# Fitting an antibody to a bacterial thioesterase domain

The site on this bacterial thioesterase domain-containing protein poses a mixed chemical problem. Its strands and loops place hydrophobic side chains beside lysines and arginines, whose long stems can be buried but whose charged tips need water or a polar partner. The binder, an antibody Fv, has to accommodate both. All structures and binding changes here are computed from modelled interfaces, and none is measured.

Target sequence: MDYLENARRIFKEDYFATEAAGIVIDEVEPGYAKCTMPLGKIHKNAAGNVMGGAVFTLADFAFGVAANTEERVSTVSLTSEIRFIGFSKGSVLTAEARRIREGKSVAFYDVEVCDDLGTVVAKVAMTGARKVFQA

Starting antibody: VH: EVKLLESGGGLVQPGGSLKLSCAASGFTFEDYSMNWVRQAPGKGLEWIGEIDLFFGQPNYTPSLKDKFIISRDNAKNTLYLQMIKVRSEDTALYYCVREDVLKLQLDSWGQGTLVTVSA VL: QAVVTQESALTTSPGETVTLTCRSSTGPITSTKNVNWVQEKPDHLFTGLIGGIDNRVPGVPARFSGSLIGDKAALTITGAQTEDEAIYFCALDYISYSVFGGGTKLTVL

Modelled complex:
Amino acid sequence: MDYLENARRIFKEDYFATEAAGIVIDEVEPGYAKCTMPLGKIHKNAAGNVMGGAVFTLADFAFGVAANTEERVSTVSLTSEIRFIGFSKGSVLTAEARRIREGKSVAFYDVEVCDDLGTVVAKVAMTGARKVFQA
Amino acid sequence: EVKLLESGGGLVQPGGSLKLSCAASGFTFEDYSMNWVRQAPGKGLEWIGEIDLFFGQPNYTPSLKDKFIISRDNAKNTLYLQMIKVRSEDTALYYCVREDVLKLQLDSWGQGTLVTVSA
Amino acid sequence: QAVVTQESALTTSPGETVTLTCRSSTGPITSTKNVNWVQEKPDHLFTGLIGGIDNRVPGVPARFSGSLIGDKAALTITGAQTEDEAIYFCALDYISYSVFGGGTKLTVL
């Protein structure tokens, strides 16, 4: 299965992430995703710093991609805790979402957001609820 | 104190139907996923299915799909198991099990109700 | 459909440390897998011991611990007691279903 191609097809209409924020899906495996967001004016506040909401949008999208790699499974966010650790002076943010543990109907993910200069921007703990459909 | 009390077991003929109940008390019922597990005589445990707290979605062991219908009534703090066209292999103790989905624990077990399918 | 395998029987003595294991036919049990341990005593009295691989259910004695060892999940009883004589089941969570192992009969002599 080509998880990257499938994810790009499934998530192409997540327009807030893909068009407004400009997030690109780079790598996908079951329980893992790597997404990038080139930084522009739309991502920055009046002080020139990256908006926390933009950072969270990238992390949340990466979670959604990582958690929805199976056709008959839909995972939605239940809780998200974001800790903003560093200010980016870079030009690109990268989010990596990794499944930590899963049960029958709940899954736990960590997302780390870094920039192209090696700055750790945020760490996010995500809990998702899972619904299974008949294919 | 958490209590789970199964009822509705008994003697049933092959091809018949039976509906089991599990009365829950001592906790906020709608905050937990609920499971059914059975143990045939002299055998180990078999997970039958669950009904989750998020979507109310029943899920079943794949090989037992179509044999059971799991439902819950949160207003009555009650979990149900509808058994369909029972066979002798369905003779077992049937247990109601509470699941803490955030801790991933099957933390409270009922005493079970016996279903006997007599040919 | 997955098969979950446990030792059929183990014997230990009071005060000894004993480890029960749980193996999946689908591959190694990794930290992403949910594992539960359940104790059965006479007459069909079931008690949840551990979930989330290593989280004890409240009220379970500290001598019970869960872990991963190599490709398997493990339940360790440190300082076994005579009342620990029981059948122990593991359960592995898969997407939308769980599978119990066949159970391990632990004898404490």

HC and LC mark the antibody's heavy and light chains, each numbered sequentially, and residues without either label belong to the target. Each mutant is made from, and compared with, the best design so far, called the template.

## HC K103S

Consider HC K103S, which is predicted to leave binding about the same. Neither lysine nor serine makes steady contact with the target from this CDR-H3 position, so removing the charge costs no visible interaction. The template keeps lysine.

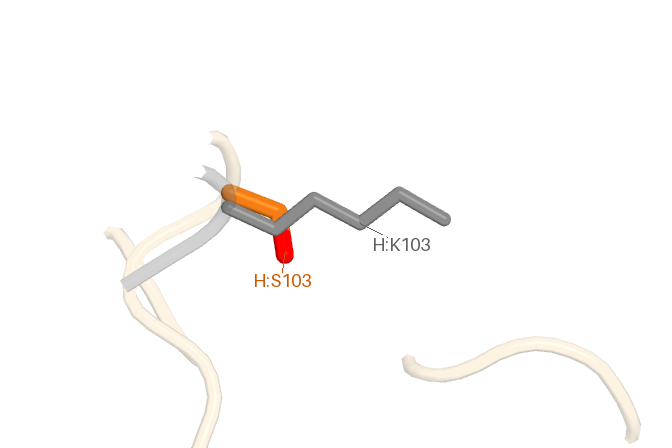
HC K103S is shown with the old side chain in gray and the new in orange; target residues, blue in these close-ups, are too distant to appear. Throughout, dashed lines are the polar contacts of just the one model drawn; only those that persist from model to model count as bonds in the text.

## LC I53L

Taken on its own, LC I53L appears binding-neutral in the model. Both isomers rest against Arg101 from CDR-L2, suggesting that either branching pattern suits the arginine. LC Asp93 gains a hydrogen bond to the Lys104 backbone, without evident benefit. Isoleucine stays.

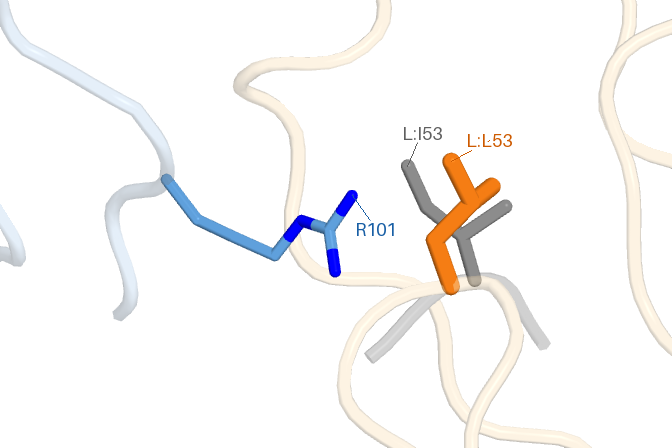
LC I53L is shown beside Arg101.

## HC F55Y

Following HC F55Y, the target is expected to be bound about as well as by the template. In CDR-H2, phenylalanine lies across Ala129, Arg130 and Lys131, while tyrosine holds only Lys131. Elsewhere, HC Phe54 gains contact with Ser105, and LC Ser96 loses its backbone hydrogen bond to Lys104. The added hydroxyl seems tolerated but unrewarded, and phenylalanine remains.

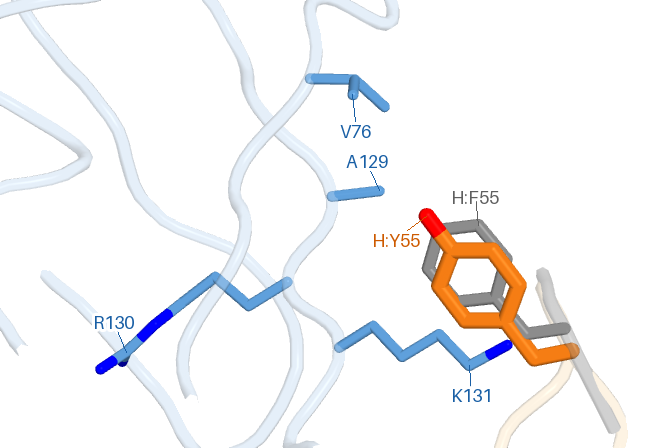
HC F55Y is shown with Val76, Ala129, Arg130 and Lys131.

## HC L102I

Consider HC L102I, which makes little difference to predicted binding. This CDR-H3 leucine only grazes Phe108 and Thr127, and isoleucine just brushes Phe108. Such marginal contact probably leaves little at stake. Leucine is retained.

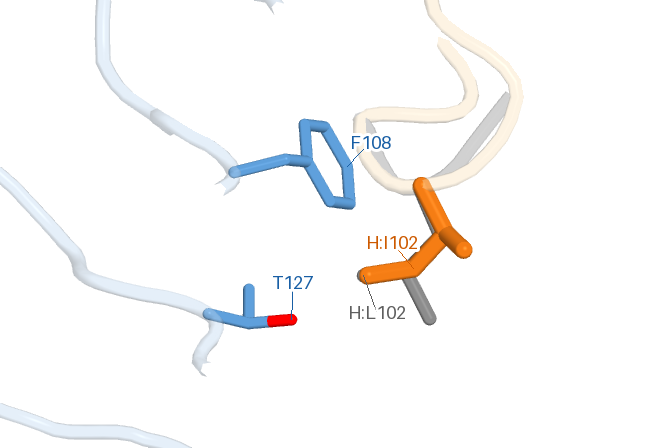
HC L102I is shown near Phe108 and Thr127.

## HC F54I

Taken on its own, HC F54I appears neutral for computed binding. The CDR-H2 phenylalanine covers a hydrophobic patch formed by Leu78, Val106 and Ala129. Isoleucine gives up Val106 but still meets Leu78 and Ala129, so an aliphatic side chain can apparently stand in for the ring. The template is unchanged.

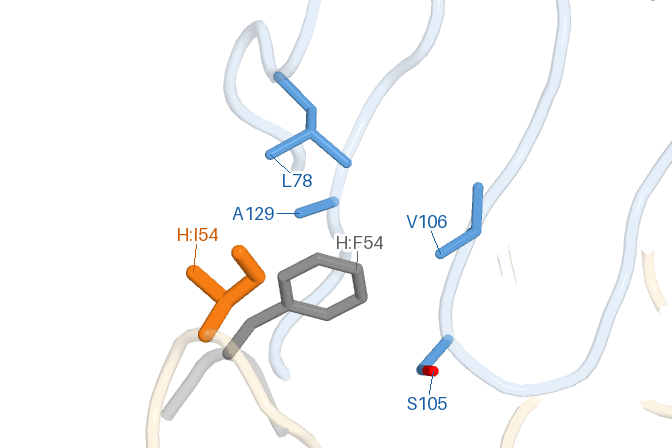
HC F54I is shown with Leu78, Ser105, Val106 and Ala129.

## LC D54V

Following LC D54V, the antibody is predicted to hold the target about as well as before. The CDR-L2 aspartate has only glancing contact with Arg101, and valine has no steady contact. An acid near an arginine looks useful, but this pairing seems too loose to matter here. Aspartate stays.

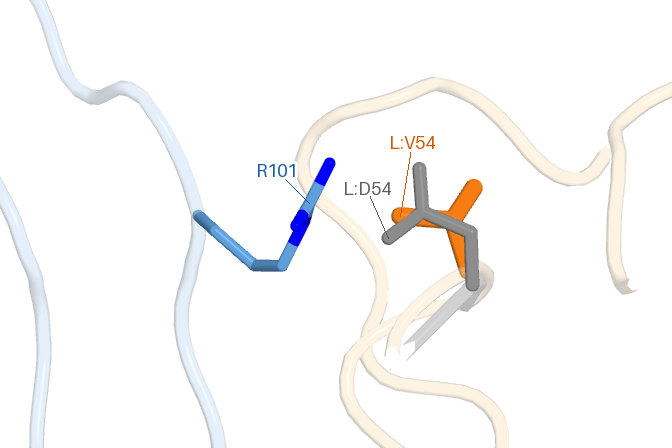
LC D54V is shown near Arg101.

## LC D54T

Consider LC D54T, which also leaves modelled binding roughly level. Threonine offers a hydroxyl, yet it too loses aspartate's faint contact with Arg101. With acidic, hydrophobic and neutral polar residues faring alike, the position looks permissive, and the mutation is set aside.

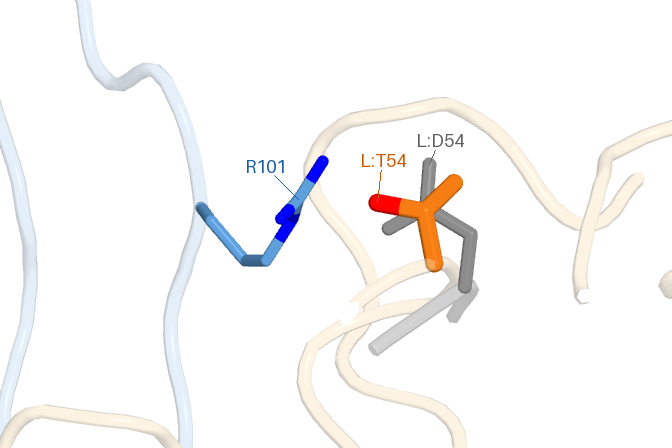
LC D54T is shown near Arg101.

## HC S33T

Taken on its own, HC S33T appears to have little effect on predicted binding. The CDR-H1 serine skims Ser105, whereas threonine makes no lasting contact. Around Lys104, HC Glu50 gains a salt bridge while LC Ser98 loses a hydrogen bond, changes that may offset each other. Serine is kept.

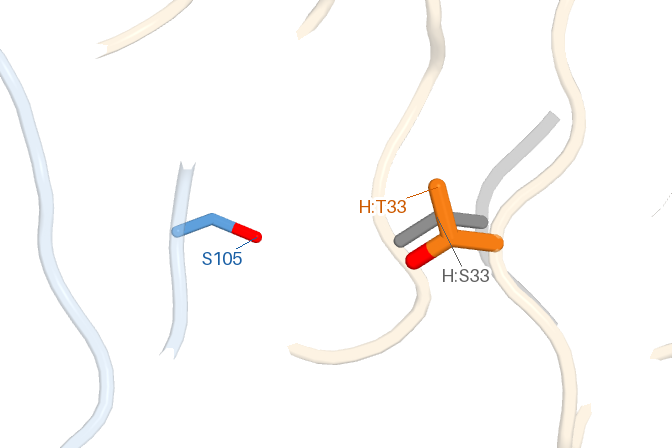
HC S33T is shown near Ser105.

## HC F54G

Following HC F54G, the target is predicted to be bound worse than by the template. Glycine has no side chain, and the position's contacts with Leu78, Val106 and Ala129 vanish. LC Asn34 also loses its backbone hydrogen bond to Glu102, LC Ser98 trades its hydrogen bond with Lys104 for simple contact, and HC Glu50 gains a hydrogen bond to Ser105.

Since isoleucine is tolerated, the likely requirement is hydrophobic bulk over the patch, though glycine's flexibility may also hurt. Phenylalanine stays.

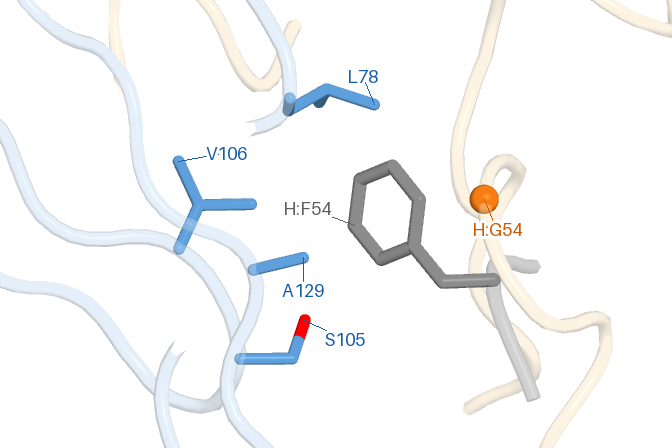
HC F54G is shown with Leu78, Ser105, Val106 and Ala129.

## HC V101M

Consider HC V101M, which is expected to leave binding much as it is. Both residues touch Val106 from CDR-H3. With methionine, HC Leu104 gains contact with Gly103, but HC Phe54 loses Val106, so the longer side chain may merely redistribute packing. Valine remains.

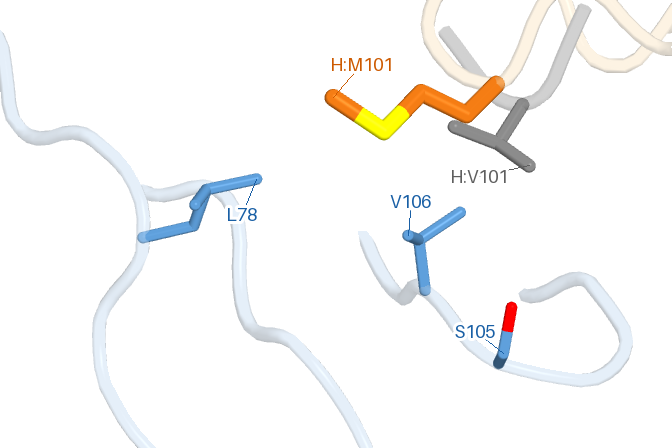
HC V101M is shown with Leu78, Ser105 and Val106.

## HC G56L

Taken on its own, HC G56L appears to favor binding in the model. Neither glycine nor leucine steadily touches the target from this CDR-H2 position. The mutant even loses the backbone hydrogen bonds from LC Asn34 to Glu102 and from LC Ser96 to Lys104, along with LC Ile95's packing against Arg130.

The contacts do not explain the gain. Leucine might restrict the loop carrying HC Phe54 and HC Phe55, but that is conjecture. This mutant becomes the template.

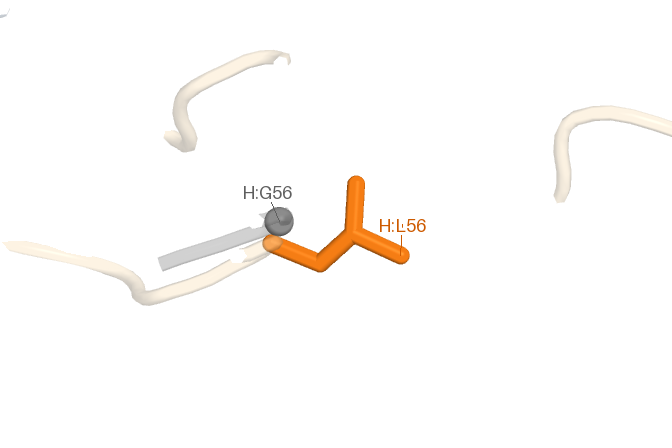
HC G56L is shown with no target residue close enough to draw.

## LC I95T

Following LC I95T, the target is predicted to be bound better than by the template. In CDR-L3, both residues hydrogen-bond to Arg130 through their own backbone, and LC Thr32 gains contact with Arg99 in the mutant. Isoleucine's side chain no longer packs against Arg130 in this template, so a smaller, polar residue plausibly suits the charged surroundings better. The mutation is carried forward alongside HC G56L.

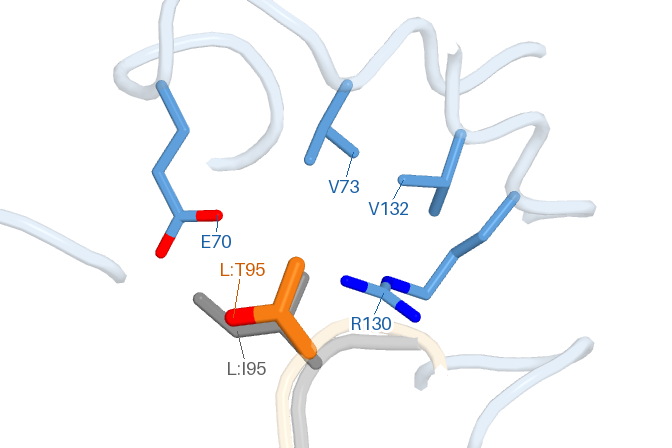
LC I95T is shown with Glu70, Val73, Arg130 and Val132.

## LC I53L on the updated template

Consider LC I53L again, which leaves predicted binding about level in this background too. Leucine leans on Arg101 just as isoleucine does, reinforcing the inference that branching matters little here. Isoleucine is retained.

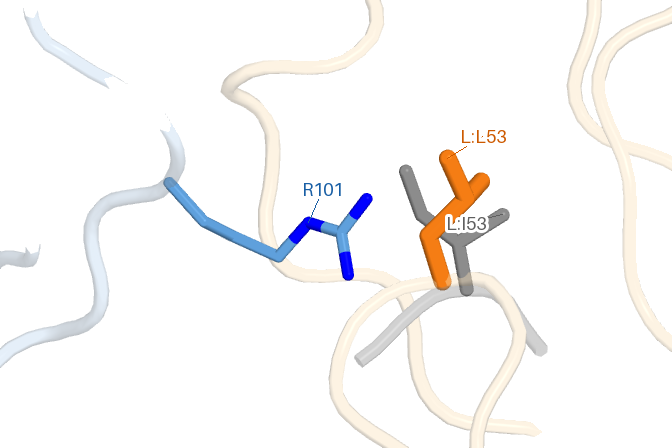
LC I53L is shown beside Arg101.

## LC T95S

Taken on its own, LC T95S appears to strengthen computed binding. Serine preserves the backbone hydrogen bond to Arg130 and adds one from its side chain. Threonine also has a hydroxyl, so shedding its methyl group may be what lets that hydroxyl turn toward the arginine. This mutant becomes the template.

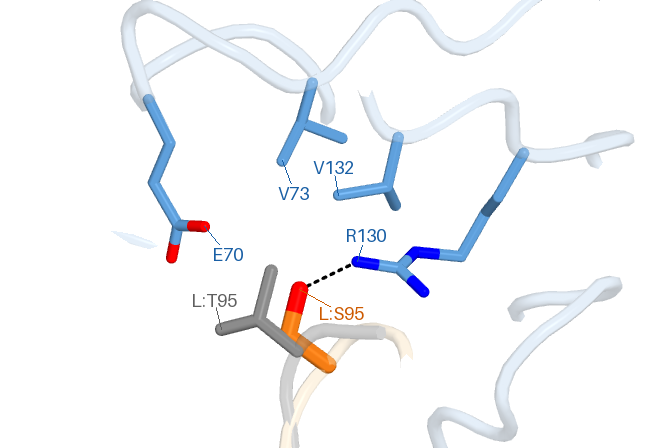
LC T95S is shown with Glu70, Val73, Arg130 and Val132.

## The resulting antibody

The best design is HC G56L + LC I95S. It is predicted to bind far better than the starting antibody, and its interface is modelled with confidence.

Final sequence: VH: EVKLLESGGGLVQPGGSLKLSCAASGFTFEDYSMNWVRQAPGKGLEWIGEIDLFFLQPNYTPSLKDKFIISRDNAKNTLYLQMIKVRSEDTALYYCVREDVLKLQLDSWGQGTLVTVSA VL: QAVVTQESALTTSPGETVTLTCRSSTGPITSTKNVNWVQEKPDHLFTGLIGGIDNRVPGVPARFSGSLIGDKAALTITGAQTEDEAIYFCALDYSSYSVFGGGTKLTVL

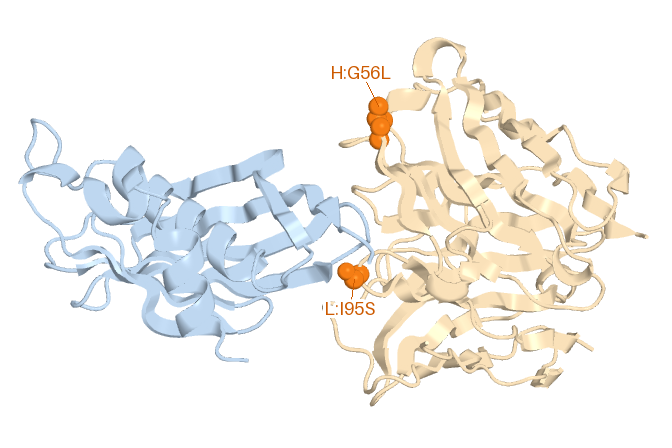
The final complex shows the target in pale blue and the antibody in pale orange, with the side chains of HC Leu56 and LC Ser95 as orange spheres.

## What this target wants from a binder

The predictions favor hydrophobic bulk at HC 54, either phenylalanine or isoleucine, over the Leu78 and Ala129 patch. Beside Arg130, they favor a small polar residue at LC 95, with serine ahead of threonine and threonine ahead of isoleucine. They also prefer leucine to glycine at HC 56, despite its lack of steady contact.

Around these positions, an aromatic ring at HC 55 meets Lys131, and aliphatic residues at HC 101 and LC 53 meet Val106 and Arg101. In the final model, Lys104 forms salt bridges with HC Glu99 and LC Asp93, LC Thr32 pairs with the Glu102 backbone, and HC Gln57 and LC Ser96 hydrogen-bond to Val132 and Gln134. These residues are never mutated, so their individual worth is untested. LC Asp54 ends up in a salt bridge with Arg101, although replacing it is neutral in the starting background.

The predictions argue against stripping the side chain from HC 54, and they show little reward for conservative swaps at the fringe of the interface.